The starting design is an antibody Fv modelled against KhpA, an RNA-binding protein from Bacillota.

Target sequence: MLELIKFVVGTFADDPDAAEYEVTENGNAVTVKITLPESDMGKVIGRQGKIAKALRTIVRAGGLKENKKYNIEIAERGEKV

Starting design: VH: QVQLLESGAVLARPGTSVKISCKASGFSFKYSELHWVKQRPGQGLEWIGGNDLLEGVPMYDPKFQGRVTITADTSTSTVFMELSSLRSEDTAVYYCARLTARGLAYWGQGTLVTVSS VL: DIQMTQSPSSLSASVGDRVTITCKASQDIDYDLSWYQQKPEKAPKSLIYYADNLEDGVPSRFSGSGSGTDYTLTISSLQPEDFATYYCLQLDSTPWTFGGGTKVEIK

Predicted structure:
């Protein structure tokens, strides 16, 4: 699953090597946090959020085959709170 | 800190136009997507449209298409919404909101537009 | 266009009660449903995105669930500060559409 996520992100990001991935498991729930430079946020989210949604749809479907629920978090590196 | 600061309240006559603004700070404006949401007094929320600033092509709910124009000025980090041929049912608070991976996560304070004869 | 039917339109509950609000979409929206809280004279505040993900800083008594056409916001133990109007929003397809709102009043 993580390799699929990296492939999709790398397809849309200008700087795929700057993307950071953190995987957290809690029972059947798996959270993949993707941290991007600010210049890649819009490219990976996509117009109307459609790229991020497509990614969430794919990993939720794939997660069912593993009996896992995948959650995708996408964050900007250095995002102010 | 992410902030969306909208322009001040407007009083307008029917049949005229109004242009309101939303100034963004605390995030990369040129890579962002901003949207406008209408709320009539005592009523619910209604999406108007938005602008993906990376692509630069606005989008609209068909109900507003033809009367609303959404534009942006990257040099001032400001999004604008212009509504023409104003009617009494256009009296509302207009919010700007920023789309993130978490949906419409950040909202301006709203601009009251009052249309009266 | 996707119609969002939100129910109930209003409710009254006591502090400590479990509150459930539902949104039904006219077609499958594939979890792309957000929940918002709005207090009088204030902008909406994001509570939940993608059906069941809690926004940062939102108390854990709020939760979301659902799939397909049917989605639920739950407040497990209602607090006095939770009186507000709640809205769902589908982001699956444009035009994006809100539910009609649920006004929650504390007894």
């Amino acid at each position: 699953m993580l390799e699929l996520i990296k492939f999709v992100v790398g397809t849309f990001a200008d700087d795929p090597d700057a993307a950071e991935y953190e995987v957290t498991e809690n029972g059947n729930a798996v959270t993949v946090k993707i941290t991007l430079p600010e210049s890649d946020m819009g490219k990976v989210i996509g117009r109307q959020g459609k790229i991020a949604k497509a990614l969430r749809t794919i990993v939720r479907a794939g997660g069912l085959k593993e009996n896992k629920k995948y959650n995708i978090e996408i964050a900007e590196r250095g995002e102010k709170v | 800190q992410v902030q969306l600061l909208e322009s001040g309240a407007v009083l307008a006559r029917p049949g005229t136009s109004v242009k309101i603004s939303c100034k963004a700070s605390g995030f990369s404006f040129k890579y962002s997507e901003l949207h406008w949401v209408k709320q009539r007094p005592g009523q619910g929320l209604e999406w108007i449209g938005g602008n993906d600033l990376l692509e630069g092509v606005p989008m609209y709910d068909p109900k507003f298409q033809g009367r609303v124009t959404i534009t942006a000025d990257t040099s001032t980090s400001t999004v604008f919404m212009e509504l023409s041929s104003l009617r009494s049912e256009d009296t509302a608070v207009y919010y700007c909101a920023r789309l993130t991976a978490r949906g419409l996560a950040y909202w301006g304070q709203g601009t009251l537009v009052t249309v009266s004869s | 266009d996707i119609q969002m039917t939100q129910s109930p339109s209003s409710l009254s509950a006591s502090v400590g009660d479990r509150v459930t609000i539902t949104c039904k979409a006219s077609q499958d929206i594939d979890y792309d449903l957000s929940w918002y809280q709005q207090k009088p004279e204030k902008a909406p505040k994001s509570l939940i995105y993608y059906a069941d993900n809690l926004e940062d800083g939102v108390p854990s008594r709020f939760s979301g669930s659902g799939s397909g056409t049917d989605y639920t916001l739950t407040i497990s133990s209602l607090q006095p500060e939770d009186f507000a109007t709640y809205y769902c929003l589908q982001l699956d397809s444009t035009p994006w559409t809100f539910g009609g709102g649920t006004k929650v009043e504390i007894k």

H: and L: mark the binder's heavy and light chains, each numbered sequentially, and target residues carry no prefix. The heavy loops cover E38, S39 and the R47–Q48 loop, while the light chain faces a basic helix bearing K53, R56 and R60. Every structure and binding outcome here is computed, with no experiment behind it. Each candidate is compared with the baseline, the best design so far.

Problem: H:Y31 rests on E38 and S39, while H:R102 and H:L104 make no lasting contact. Say whether H:Y31G + H:R102K + H:L104F hurts or helps predicted binding.

Solution: Hurts. H:G31 only grazes G42, and H:V57 and H:M59 let go of R47. These losses probably outweigh a new salt bridge from H:K102 to E73.

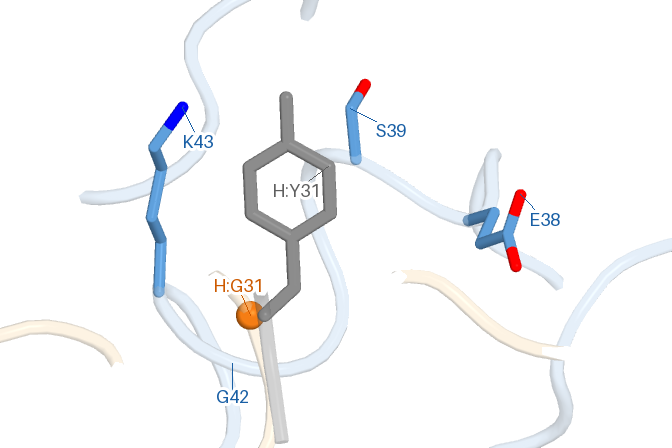
H:Y31G beside E38, S39, G42 and K43, with the old side chain gray, the new one orange and target residues blue. Here and below, any dashes link polar atoms that lie close in one sampled model; the discussion ignores those that don't recur across predictions.

Problem: H:V57 hydrogen-bonds to R47 through its backbone, H:L104 is free, and L:Y31 lies against R60. Would you estimate that H:V57I + H:L104F + L:Y31G strengthens, weakens or preserves binding?

Solution: Weakens it greatly, by this estimate. No reliable pose emerges, so contacts cannot explain why.

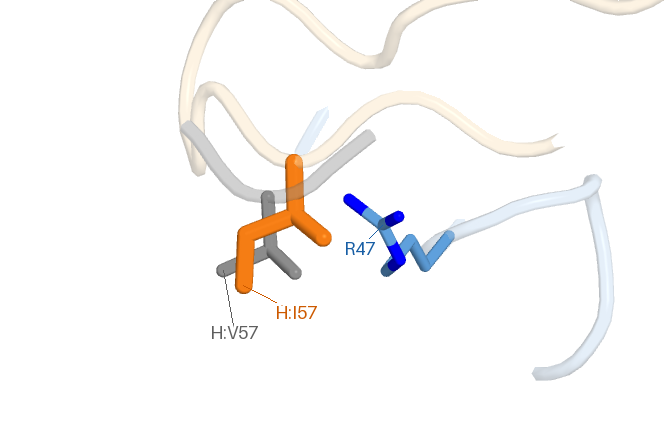
H:V57I with R47.

Problem: L:Y31 lies against R60, framework residue L:Y49 grazes R56 and E73, and L:N53 brushes N71. Label L:Y31R + L:Y49N + L:N53R a predicted gain, loss or neutral change.

Solution: Loss. L:R53 pairs with E73, but L:N49 loses contact and L:R31 sits beside R60, where like charges probably repel.

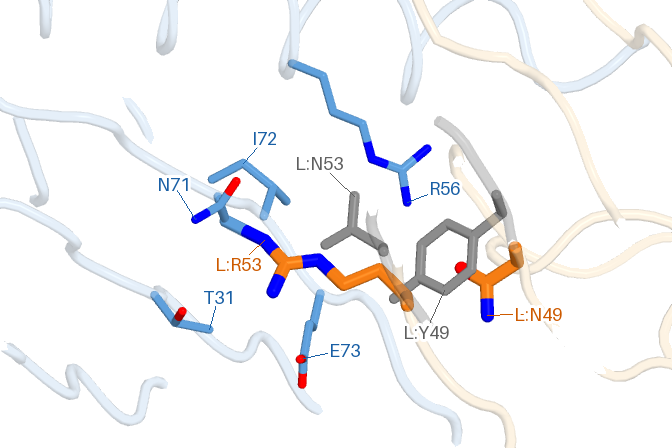
L:N53R and L:Y49N with T31, R56, N71, I72 and E73.

Problem: H:L54 leans on K43, H:T100 brushes I45, and L:Y31 meets R60. Say whether H:L54A + H:T100N + L:Y31G raises predicted binding.

Solution: It doesn't; it lowers it. H:N100 still brushes I45, but both shortened residues lose contact, and the L:D32–K53 salt bridge breaks. Lost packing is a plausible cause.

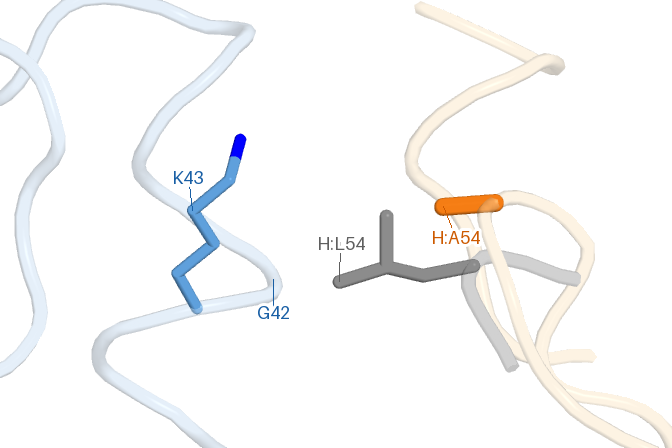
H:L54A with G42 and K43.

Problem: H:L99 presses on Q48, H:Y106 grazes E79, and L:D30 touches K53 and hydrogen-bonds to T57. Is modelled binding preserved, improved or reduced following H:L99V + H:Y106K + L:D30S?

Solution: Reduced. H:V99 merely brushes G49, and the other two lose contact. Valine and serine seem too short to replace the old interactions.

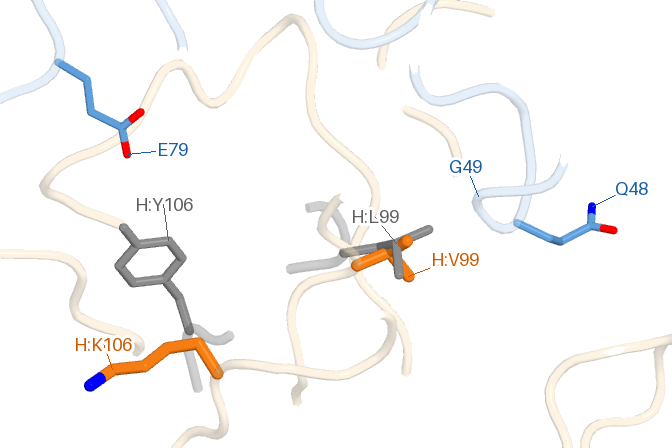
H:L99V and H:Y106K with Q48, G49 and E79.

Problem: H:Y31 covers E38 and S39, H:M59 covers R47 and Q48, and H:R102 is free. Does H:Y31N + H:M59F + H:R102K hurt or help predicted binding?

Solution: Helps, and this becomes the baseline. H:N31 keeps S39, H:K102 stays free, and L:D30 gains a salt bridge to K53. H:F59 may offer R47 and Q48 a firmer surface than methionine, though no swap is tested alone.

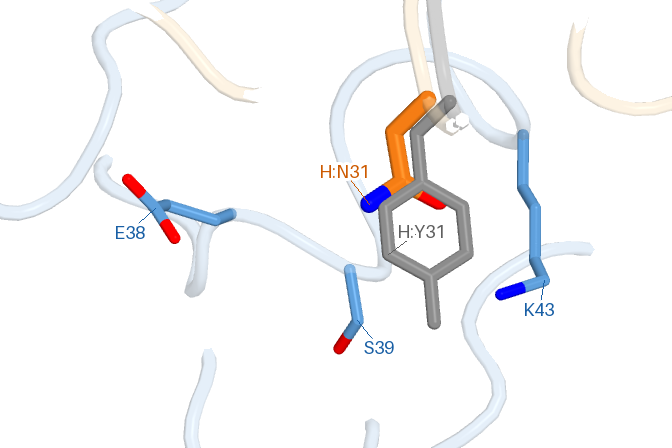
H:Y31N with E38, S39 and K43.

Problem: H:F59 supports R47 and Q48, H:R98 grazes E76, and L:Y50 lies against R56. What is your best estimate of how H:F59S + H:R98D + L:Y50K affects binding?

Solution: Weakens it sharply, by this estimate. The pose is too uncertain to interpret, but removing two contacting rings and putting lysine near R56 could both cost.

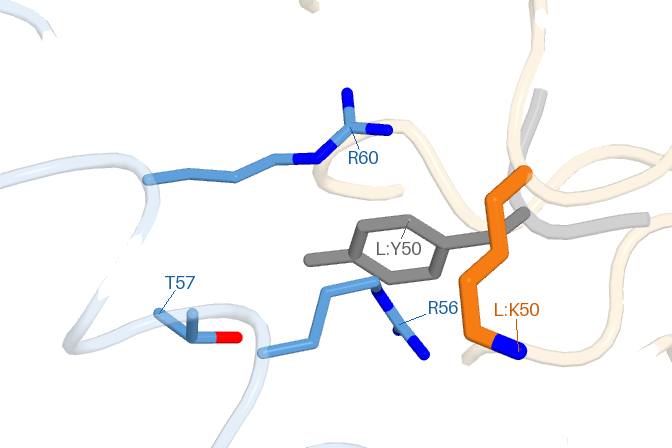
L:Y50K with R56, T57 and R60.

Problem: H:N31 touches S39, L:Y50 touches R56, and L:T94 touches Q48. Label H:N31R + L:Y50F + L:T94D a predicted gain, loss or neutral change.

Solution: Gain, and all three carry forward. H:R31 forms a salt bridge with E38, L:F50 spans R56 and R60, and L:D94 hydrogen-bonds to Q48. H:S28 also bonds to E38. Together these apparently outweigh bonds lost at R47 and K53.

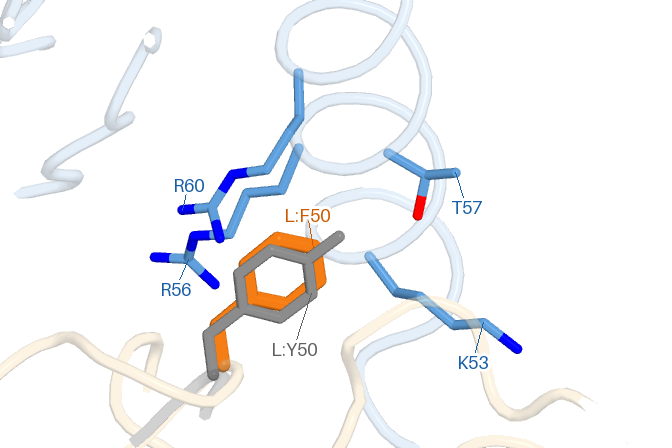
L:Y50F with K53, R56, T57 and R60.

Problem: H:S28 hydrogen-bonds to E38, H:H35 brushes Q48, and L:D92 pairs with K53. Say whether H:S28I + H:H35T + L:D92S raises predicted binding.

Solution: It doesn't; it lowers it. H:I28 holds E38 through its backbone, but H:R31 trades E38 for D14 and approaches the like-charged K43. H:T35 loses contact and L:S92 only grazes K53. The disrupted charge pairs are likely contributors.

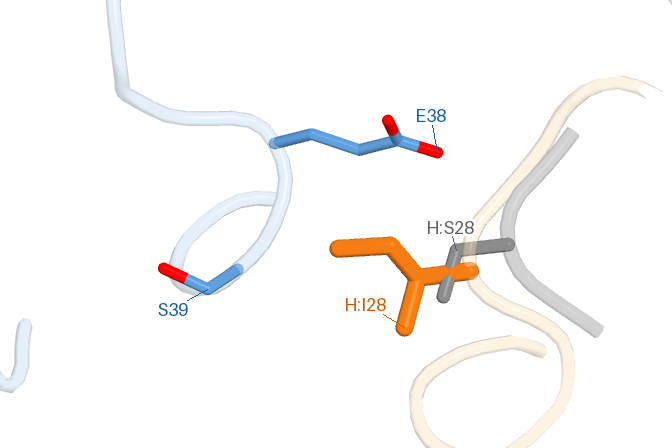
H:S28I with E38 and S39.

Problem: H:F59 supports R47 and Q48, L:D92 pairs with K53, and L:D94 bonds to Q48. Is modelled binding preserved, improved or reduced following H:F59Y + L:D92N + L:D94R?

Solution: Greatly reduced, with no trustworthy pose. Removing two acids and adding arginine plausibly suits this basic surface poorly.

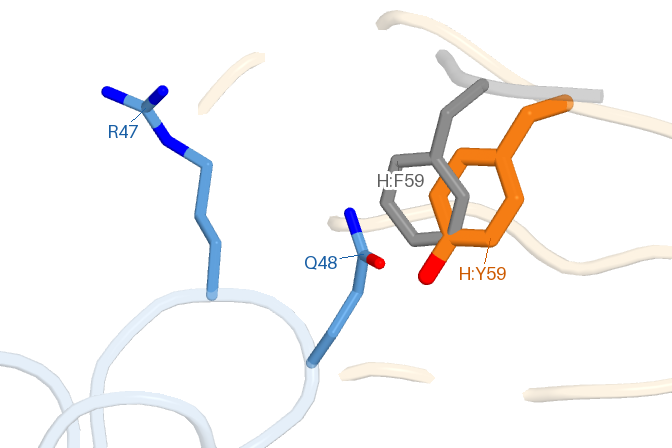
H:F59Y with R47 and Q48.

Problem: H:R31 pairs with E38, H:E33 hydrogen-bonds to the Q48 backbone, and H:F59 supports R47 and Q48. Say whether H:R31Y + H:E33F + H:F59M hurts or helps predicted binding.

Solution: Hurts badly. H:Y31 and H:M59 resume their original contacts, and H:F33 settles against G42, I45 and G46. That packing seemingly cannot replace the lost salt bridge and hydrogen bond.

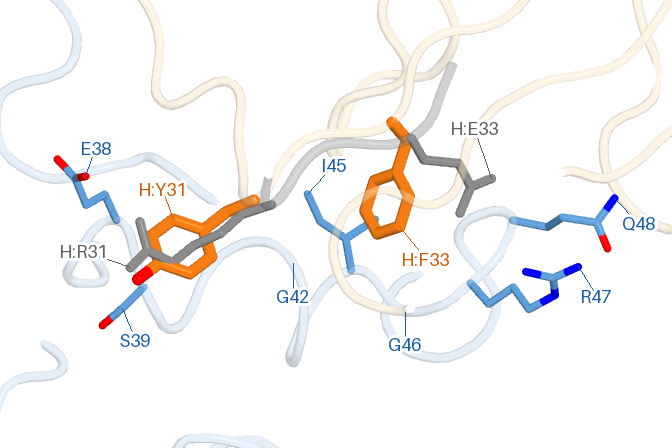
H:E33F and H:R31Y with E38, S39, G42, I45, G46, R47 and Q48.

Problem: H:V57 grazes R47, L:Y31 meets R60, and L:W96 rests on Q48. Would you estimate that H:V57L + L:Y31G + L:W96F strengthens, weakens or preserves binding?

Solution: Weakens it greatly, by this estimate. H:L57 bonds to R47 through its backbone and L:F96 keeps Q48. However, L:G31 leaves R60, L:Y49 leaves R56, and the H:R31–E38 bridge breaks, suggesting a looser fit across both chains.

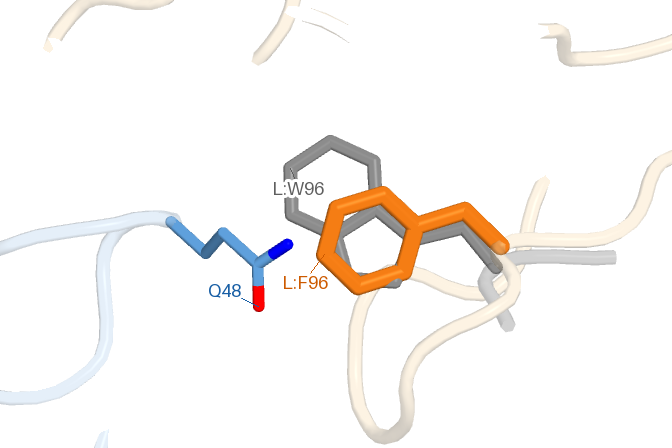
L:W96F with Q48.

Problem: H:L54 brushes G42 and K43, H:P58 brushes R47, and L:Y31 meets R60. Label H:L54W + H:P58W + L:Y31E a predicted gain, loss or neutral change.

Solution: Loss. L:E31 pairs with R60 and H:W54 covers S39 and K43, while H:W58 makes no lasting contact and H:D52 slips off R47. The contacts explain little, though two bulky rings may strain the loop.

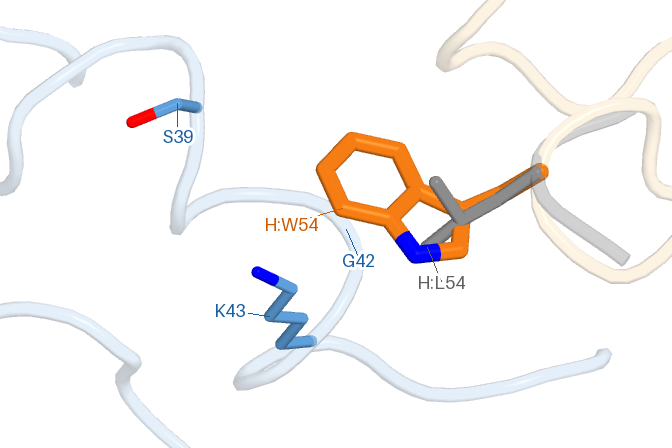
H:L54W with S39, G42 and K43.

Problem: The same residues again start out near G42, K43, R47 and R60. Say whether H:L54K + H:P58A + L:Y31D raises predicted binding.

Solution: It does, giving a new baseline. H:K54 lies along G42 and K43, H:A58 is free, and L:D31 pairs with R60. H:D52 and H:E55 both gain salt bridges to R47. Since L:E31 also reached R60, the difference may lie in this heavy loop, perhaps relaxed by a small residue replacing proline.

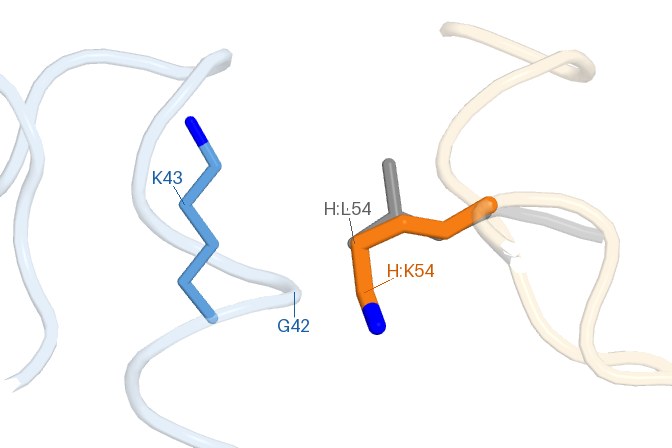
H:L54K with G42 and K43.

Problem: L:D30 grazes K53 and T57, L:Y49 lies against R56, and L:D56 is free. Is modelled binding preserved, improved or reduced following L:D30L + L:Y49V + L:D56V?

Solution: Greatly reduced. L:L30 still grazes the same pair and L:V56 stays free, but L:V49 hardly reaches R56, and H:S28 leaves E38. Lost packing and less negative charge may both matter.

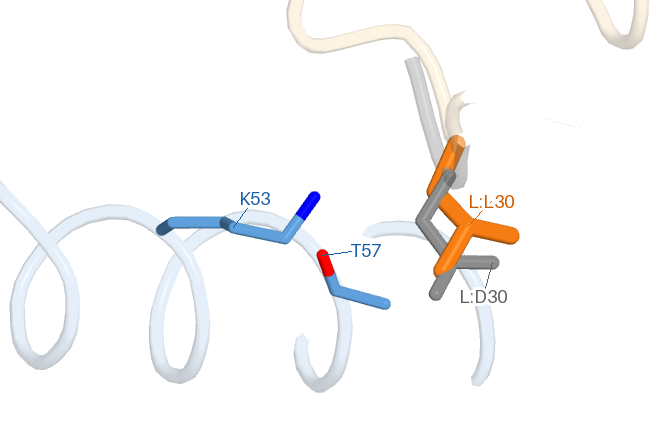
L:D30L with K53 and T57.

The best design overall carries H:Y31R + H:L54K + H:P58A + H:M59F + H:R102K + L:Y31D + L:Y50F + L:T94D. It is predicted to bind far better than the start, with a confidently modelled interface.

Final design: VH: QVQLLESGAVLARPGTSVKISCKASGFSFKRSELHWVKQRPGQGLEWIGGNDLKEGVAFYDPKFQGRVTITADTSTSTVFMELSSLRSEDTAVYYCARLTAKGLAYWGQGTLVTVSS VL: DIQMTQSPSSLSASVGDRVTITCKASQDIDDDLSWYQQKPEKAPKSLIYFADNLEDGVPSRFSGSGSGTDYTLTISSLQPEDFATYYCLQLDSDPWTFGGGTKVEIK

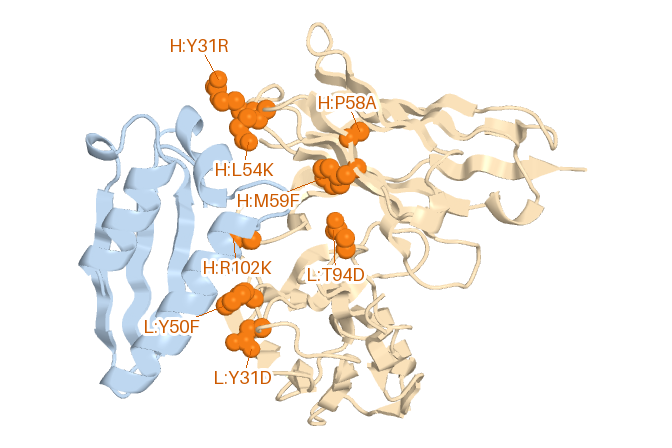
The final complex, with the target pale blue, the binder pale orange and side chains that differ from the start as orange spheres.

The predictions favor acids facing the target's basic residues: H:D52 and H:E55 at R47, L:D32 and L:D92 at K53, and L:D31 and L:D52 at R60, with L:D52 also reaching K69. The acidic E38 suits H:R31, supported by H:S28. Q48 takes hydrogen bonds from H:E33 and L:D94 and packing from H:F59, H:L99 and L:W96. R56 suits the rings of L:Y49 and L:F50, plus a backbone bond from H:A101.

Because swaps come in groups, individual credit remains an inference. On that footing, the predictions argue against glycine at either chain's position 31, positive charge facing R56 or R60, stripping acids from the light loops, shrinking the side chains around Q48, and trading polar bonds for bulk.